Engineer: A tryptophan sits on one strand of our target, a pilin from Vibrionaceae, in a site built mostly of strands.

The target sequence: MNEWKKGLVLFSAMLSPLAMADWQVDVNFEIDRAGKHQRAQSSVSLIPGEETILFENSQQHGVLIGKAELLEVTADEVKISLLIQEQCSDGKWRTIMSPVVQAGLNAPTSIECANTQRDELASLKVEITSV

The starting nanobody: QVQLQESGGGLVQAGGSLRLSCAASGSVSGIIVMGWYRQAPGKQRELVAHSTSGLKTGYADSVKGRFTISRDNAKNTVYLQMNSLKPEDTAVYYCNADINRGFAPPEPYWGQGTQVTVSS

This is the structural model for those sequences.
């Protein structure tokens, strides 16, 4: 039902999808650990209910992967699940952060997470826009 | 289960070249990263090179400019072209593939390893 994702508007069935809306997410991820700073930035389109790779940043010691899934969309808010994962130099993976964010459209949201055992401070900034 | 089949190791003189290949089979849906690690006797396993499903690549500093990783997503196969080999490159080289598991960490799979020996 609810076919805001369709590329064509079907006039007779449809008051429901008058135009296909795309959601675009802009993310900025930063992590500081022991004086080293890493960043990842991305701007990608989301499809509700589908996991989308935000970024795959390859580094000399591993991969930093960001993922998102748009869980709910209302007229003025979205609920988005975010995941930042890292492959370490030994090949093992860990999750740096996995927030679920409910945010307004065109409203930047910032999440910070500290891991004192790893001397880490991570920051994820996200903004969702309709296009 | 993912099985990784490595080939291309061997003995080579310093300055020479080798090309490693690794094909993944089995439950290969969702492989997000493939790569090569190496382990010399008495040392920890270390990353050599990796390639993401989006074909982004990364290299250890010790191999940059000499090694090239490439990936064929249709064949679930990764290659490592090793040029200008040095005795320090002597190690067992392991293929790695990581399976995406949504919000769980990706699950790593490893090959059995192939020996590369570089004589001076």
């Amino acid at each position: 039902m609810n076919e805001w994702k369709k590329g064509l508007v079907l006039f007779s069935a449809m008051l429901s999808p008058l135009a296909m809306a795309d959601w675009q997410v802009d993310v900025n991820f930063e992590i500081d650990r022991a004086g080293k700073h890493q960043r990842a930035q991305s701007s990608v389109s989301l499809i509700p209910g589908e996991e989308t790779i935000l970024f795959e940043n390859s580094q000399q010691h591993g991969v930093l992967i960001g993922k998102a899934e748009l869980l709910e969309v209302t007229a003025d808010e979205v609920k988005i699940s975010l995941l930042i994962q890292e492959q370490c130099s030994d090949g093992k993976w860990r999750t740096i952060m996995s927030p679920v964010v409910q945010a307004g459209l065109n409203a930047p949201t910032s999440i910070e997470c500290a891991n004192t055992q790893r001397d880490e401070l991570a920051s994820l900034k996200v903004e969702i826009t309709s296009v | 289960q993912v099985q990784l089949q490595e080939s291309g190791g061997g003995l080579v003189q310093a300055g020479g070249s080798l090309r490693l290949s690794c094909a993944a089979s089995g439950s290969v849906s969702g492989i997000i990263v493939m790569g090569w690690y190496r382990q010399a006797p008495g040392k920890q396993r270390e990353l050599v090179a990796h390639s993401t499903s989006g074909l982004k690549t990364g290299y250890a500093d010790s191999v940059k400019g000499r090694f090239t990783i490439s990936r064929d997503n249709a064949k679930n196969t990764v290659y490592l072209q090793m040029n200008s080999l040095k005795p320090e490159d002597t190690a067992v080289y392991y293929c790695n593939a990581d399976i995406n598991r949504g919000f769980a960490p990706p699950e790593p799979y490893w090959g059995q390893g192939t020996q590369v020996t570089v004589s001076s």

How should I read the predictions?

Analyst: Structures and binding effects alike are computed, and none has been tested experimentally. Numbering runs sequentially along each chain, so that tryptophan is W93. Mutations are in the nanobody, and the partners I name for them belong to the target. Each mutant is made from, and compared with, the best so far, our working design.

Engineer: Which way does N100→S in CDR3 shift affinity?

Analyst: Downward, by prediction. N100 hydrogen-bonds to E51 and K67, while the shorter serine reaches only K67. New contacts elsewhere apparently fail to compensate.

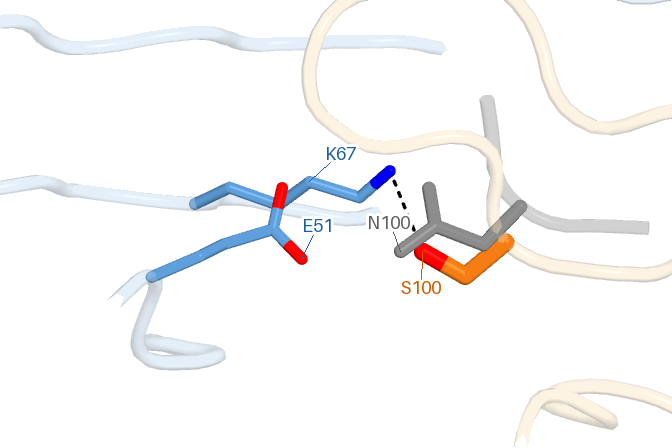
N100→S near target E51 and K67, with the old side chain gray, the new one orange and target residues blue. Each close-up shows one of several predicted models, with close polar atoms joined by dashes; only those that persist from model to model count as bonds in the text.

Engineer: Any binding penalty from P106→G in CDR3?

Analyst: Yes, a large predicted one. P106 rests against W93, and with glycine there is no reliable docking. Proline probably supplies both a nonpolar surface and loop stiffness.

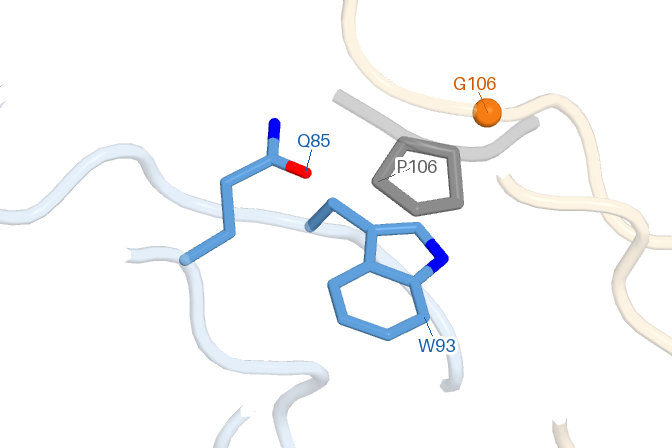
P106→G near target Q85 and W93.

Engineer: Does T57→P in CDR2 improve recognition?

Analyst: No, predicted recognition worsens. T57 only grazes S58, but proline keeps no steady contact, and the nanobody's L47 leaves target H61. Proline may distort the backbone here.

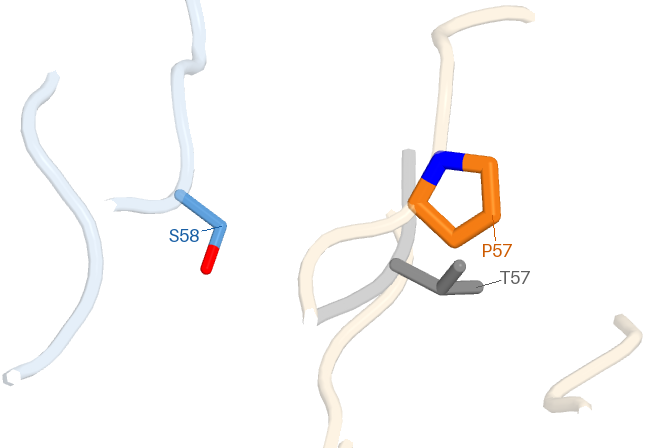
T57→P near target S58.

Engineer: With V33→D in CDR1 and Y59→F in CDR2, does the nanobody hold on more tightly?

Analyst: Seemingly not; its predicted grip loosens sharply. V33 nestles against V63 and W93, Y59 brushes Q60, and the mutant has no dependable pose. Burying a charge at 33 is a plausible cause, though the mutations aren't separated.

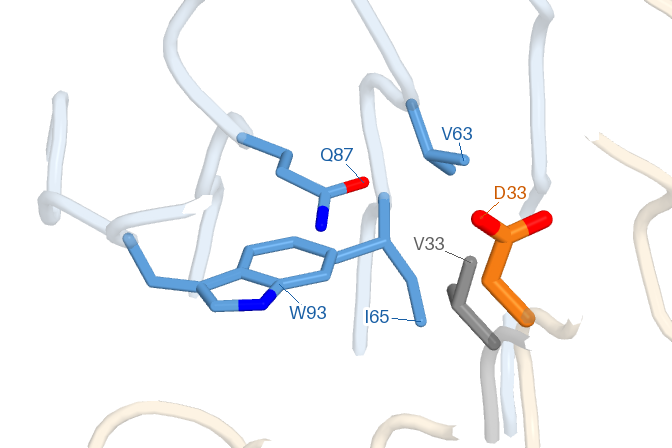
V33→D near target V63, I65, Q87 and W93.

Engineer: Is N96→Q in CDR3 a gain-of-binding mutation?

Analyst: No, it's predicted to be about neutral, so we keep asparagine. Either amide just skims Q87. The nanobody's Y37 loses its hydrogen bond to Q87 at little apparent cost.

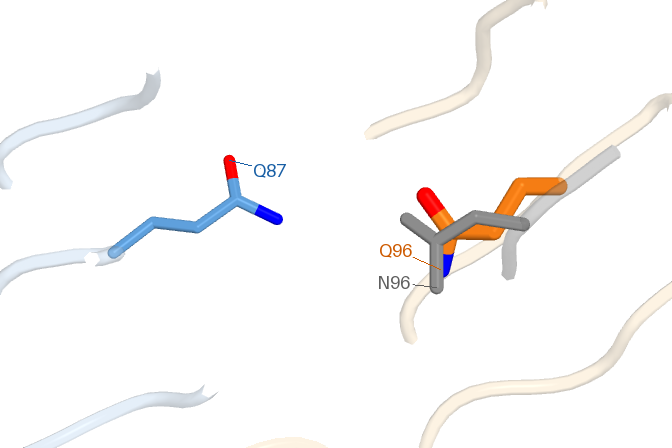
N96→Q near target Q87.

Engineer: Does P108→L in CDR3 strengthen, weaken or preserve binding?

Analyst: Weakens it greatly, by this estimate. P108 hardly meets G91, yet leucine leaves the docking uncertain. So slight a contact doesn't explain that; the proline may shape the loop.

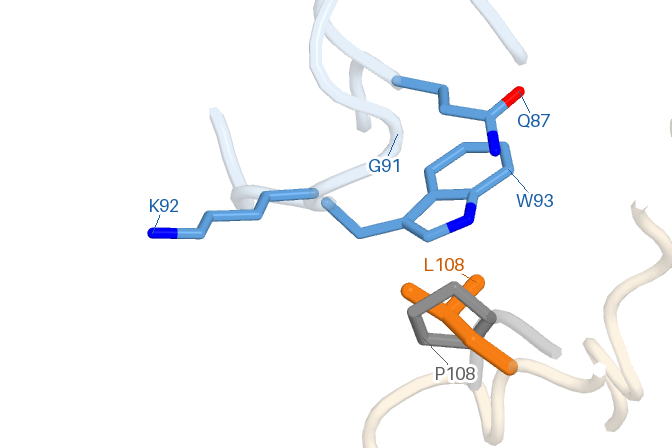
P108→L near target Q87, G91, K92 and W93.

Engineer: Where does affinity go with K56→Q in CDR2 plus F103→L in CDR3?

Analyst: Upward, in the prediction, and both enter the working design. The nanobody's K56 only brushes target E56 and S58, whereas glutamine hydrogen-bonds to their backbone. Our T57 also gains a backbone bond to S58. F103 lies against S81, L82 and L83, while leucine makes only light contact in that area. The new bonds may explain the gain, but neither mutation is isolated.

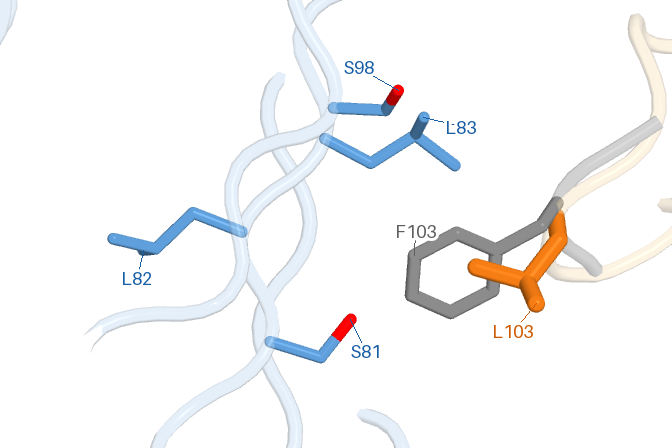
F103→L near target S81, L82, L83 and S98.

Engineer: Is there a penalty for S53→R in CDR2 together with N100→D?

Analyst: Yes, a predicted penalty. Arginine turns serine's hydrogen bond with E56 into a salt bridge, but our G54 loses its backbone bond there. Aspartate pairs with K67 while putting negative charge beside E51. Neutral asparagine may better suit those oppositely charged neighbors.

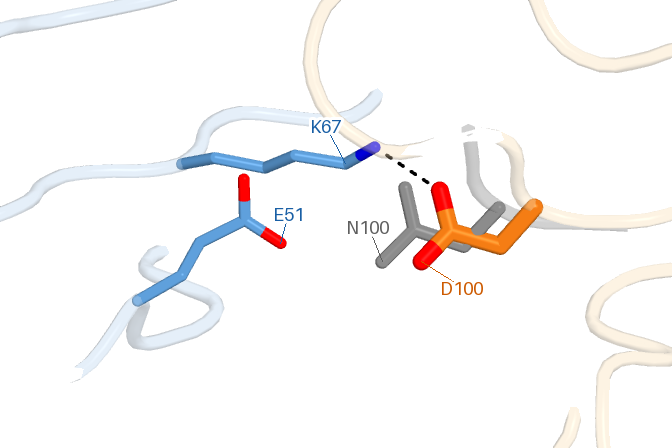
N100→D near target E51 and K67.

Engineer: Does T52→Y in CDR2 improve recognition?

Analyst: No, predicted recognition is far worse. T52 fits against E56 and V63, and the tyrosine mutant finds no convincing placement. The ring is probably too bulky.

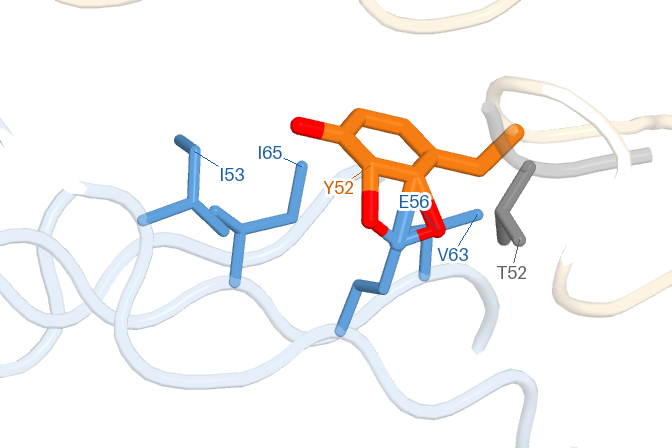
T52→Y near target I53, E56, V63 and I65.

Engineer: Does I32→Y in CDR1, with S53→R, tighten the hold?

Analyst: Seemingly not; the modeled hold is much looser. Beforehand, I32 lies against I65 and W93, and S53 bonds to E56. Afterward, the pose is unreliable. Either larger side chain could crowd the interface.

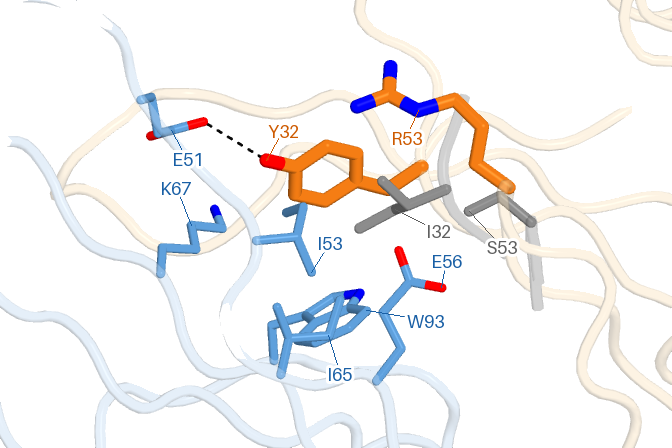
I32→Y and S53→R near target E51, I53, E56, I65, K67 and W93.

Engineer: Should H50→Q in CDR2 count as a gain of binding?

Analyst: No, it's a large predicted loss. H50 hydrogen-bonds to S58 and sits against G62 and V63. Glutamine keeps V63 but bonds instead to the backbone of Q59 and G62, and our Q56 loses its bond to target E56. Histidine's ring seems to fit this spot better.

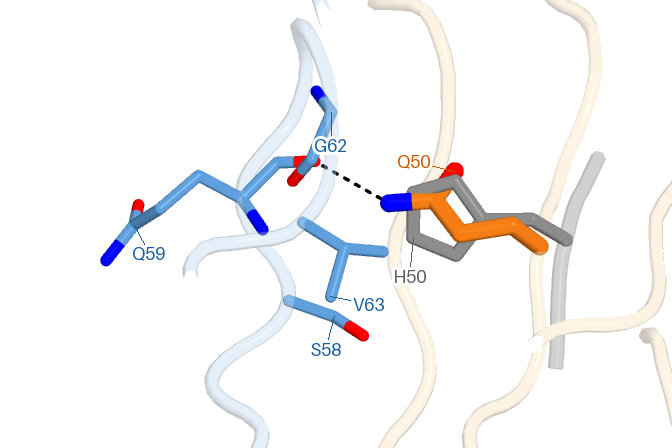
H50→Q near target S58, Q59, G62 and V63.

Engineer: What's your estimate for I32→L?

Analyst: It strengthens predicted binding and joins the working design. Leucine keeps I65 but gives up W93, and our G54 loses its backbone bond to E56. The contacts don't explain the gain.

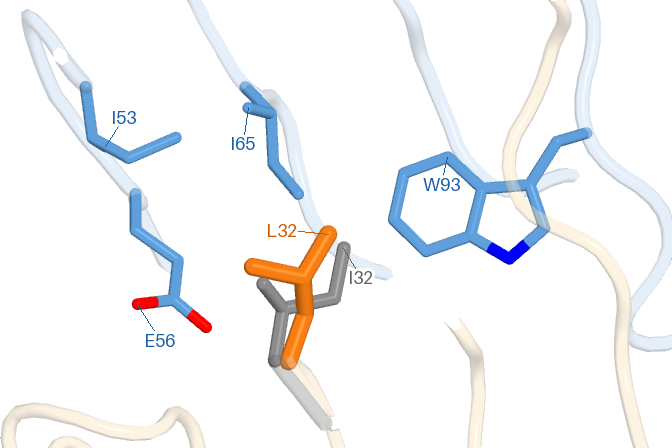
I32→L near target I53, E56, I65 and W93.

Engineer: Which way do T52→I and S53→R together move affinity?

Analyst: Steeply downward, by prediction. Isoleucine adds S58 to threonine's contacts, and arginine trades serine's side-chain and backbone bonds with E56 for a salt bridge. Meanwhile our V33 loses W93. Added bulk may shift the nanobody, though I can't apportion blame.

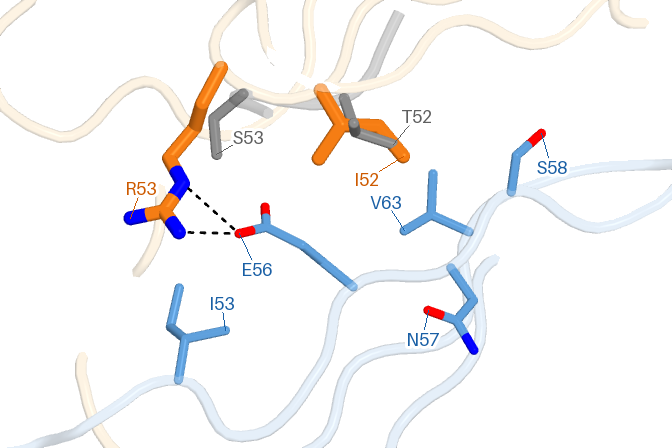
T52→I and S53→R near target I53, E56, N57, S58 and V63.

Engineer: Any penalty from N100→S in the current working design?

Analyst: Yes, and now the predicted penalty is large. Serine again keeps K67 and loses E51, which suggests that reaching both matters.

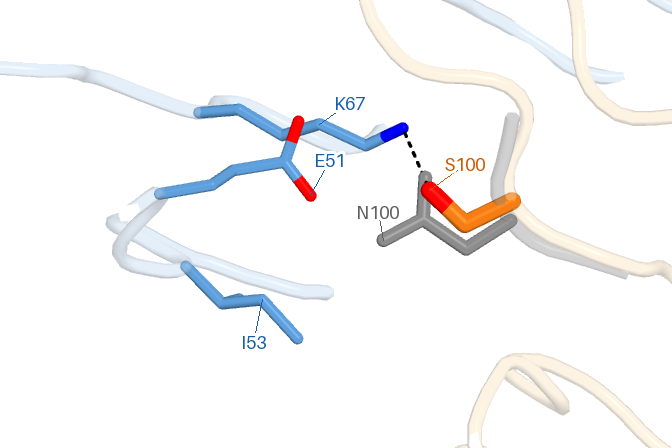
N100→S near target E51, I53 and K67.

Engineer: Does S53→K with D98→K in CDR3 improve recognition?

Analyst: No, predicted recognition falls sharply. S53 bonds to E56, while D98 hydrogen-bonds to Q87 and W93 and lies against the tryptophan. With the lysines, no trustworthy pose emerges. Lysine cannot accept hydrogen bonds as aspartate does, but either mutation could be responsible.

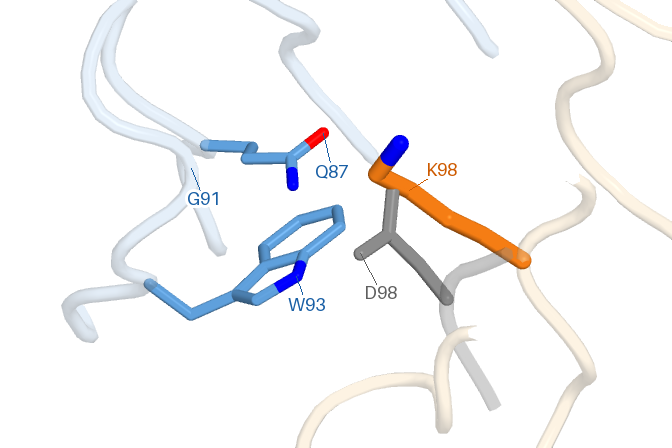
D98→K near target Q87, G91 and W93.

Engineer: Does the L103→M mutant hold on more tightly?

Analyst: Seemingly yes, in the model, and it becomes the working design. Where leucine only skims the surface, methionine settles against E51, K67, A68, E69, S81, L82 and L83. Its flexible, unbranched chain probably follows these strands better. Our framework residues Y37, R45 and L47 also gain contacts around target S89 and D90, although our P105 leaves W93 and P106 leaves Q85.

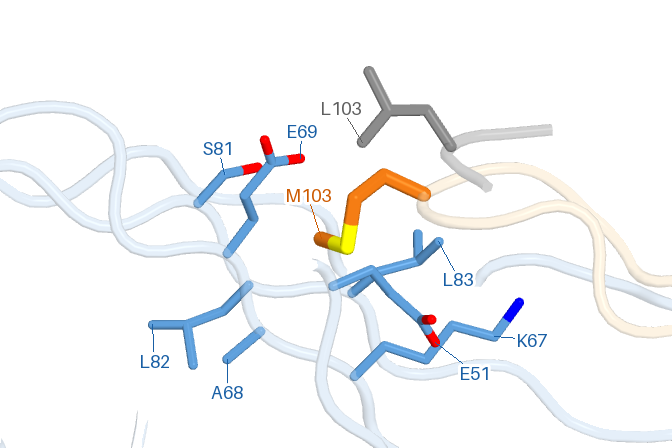
L103→M near target E51, K67, A68, E69, S81, L82 and L83.

Engineer: Is S53→A with G54→Y in CDR2 a gain of binding?

Analyst: No, it loses predicted binding. Alanine keeps the backbone bond to E56 but lacks serine's hydroxyl bond, and tyrosine, like glycine, scarcely reaches E56. Losing either the hydroxyl or glycine's flexibility could account for it.

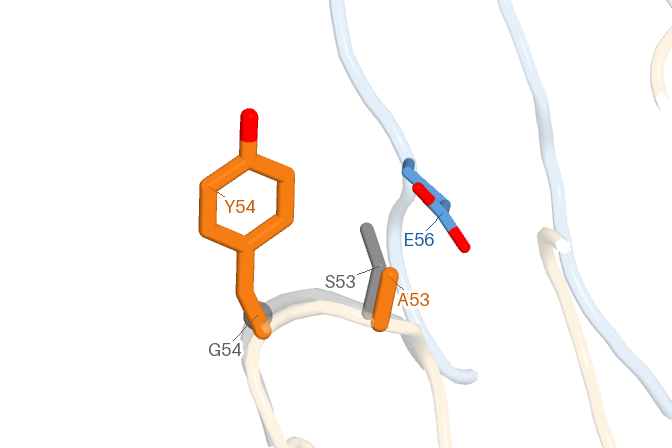
S53→A and G54→Y near target E56.

Engineer: Which design comes out best overall?

Analyst: The one carrying I32→L, K56→Q and F103→M, the last by way of leucine. It is predicted to bind far better than the start, with a confidently modeled interface.

Its sequence: QVQLQESGGGLVQAGGSLRLSCAASGSVSGILVMGWYRQAPGKQRELVAHSTSGLQTGYADSVKGRFTISRDNAKNTVYLQMNSLKPEDTAVYYCNADINRGMAPPEPYWGQGTQVTVSS

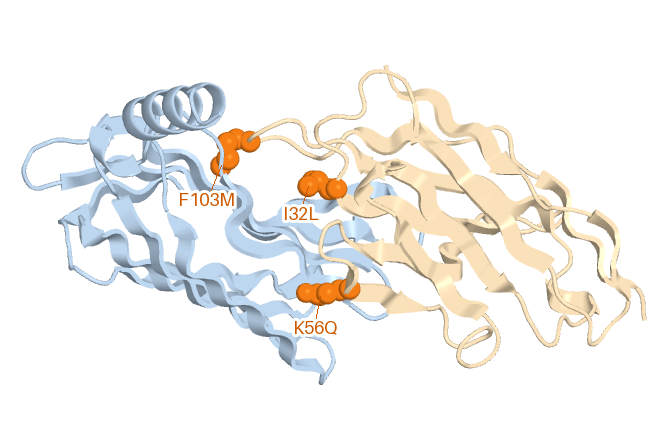
The final complex, with the target pale blue, the nanobody pale orange and side chains that differ from the start as orange spheres.

Engineer: So what does this target want from a binder?

Analyst: The predictions favor nonpolar side chains of modest size over the target's V63, I65 and W93, supplied by the nanobody's L32, V33 and P106, with D98 bonding to target Q87 and W93. Flexible methionine at 103 suits the patch around target A68 and L82, and neutral asparagine at 100 spans target E51 and K67.

Along the target's strand from E56 to S58, they favor CDR2 with histidine at 50, small T52 and S53, and hydrogen bonds involving the backbone from positions 56 to 58.

They argue against replacing the prolines at 106 and 108, adding proline at 57, shortening 100 or enlarging 52. Charges at 33 and 53, tyrosine at 32 or 54, aspartate at 100 and lysine at 98 also look unfavorable, though those appear only in paired mutations. A new salt bridge is no guarantee of better predicted binding here.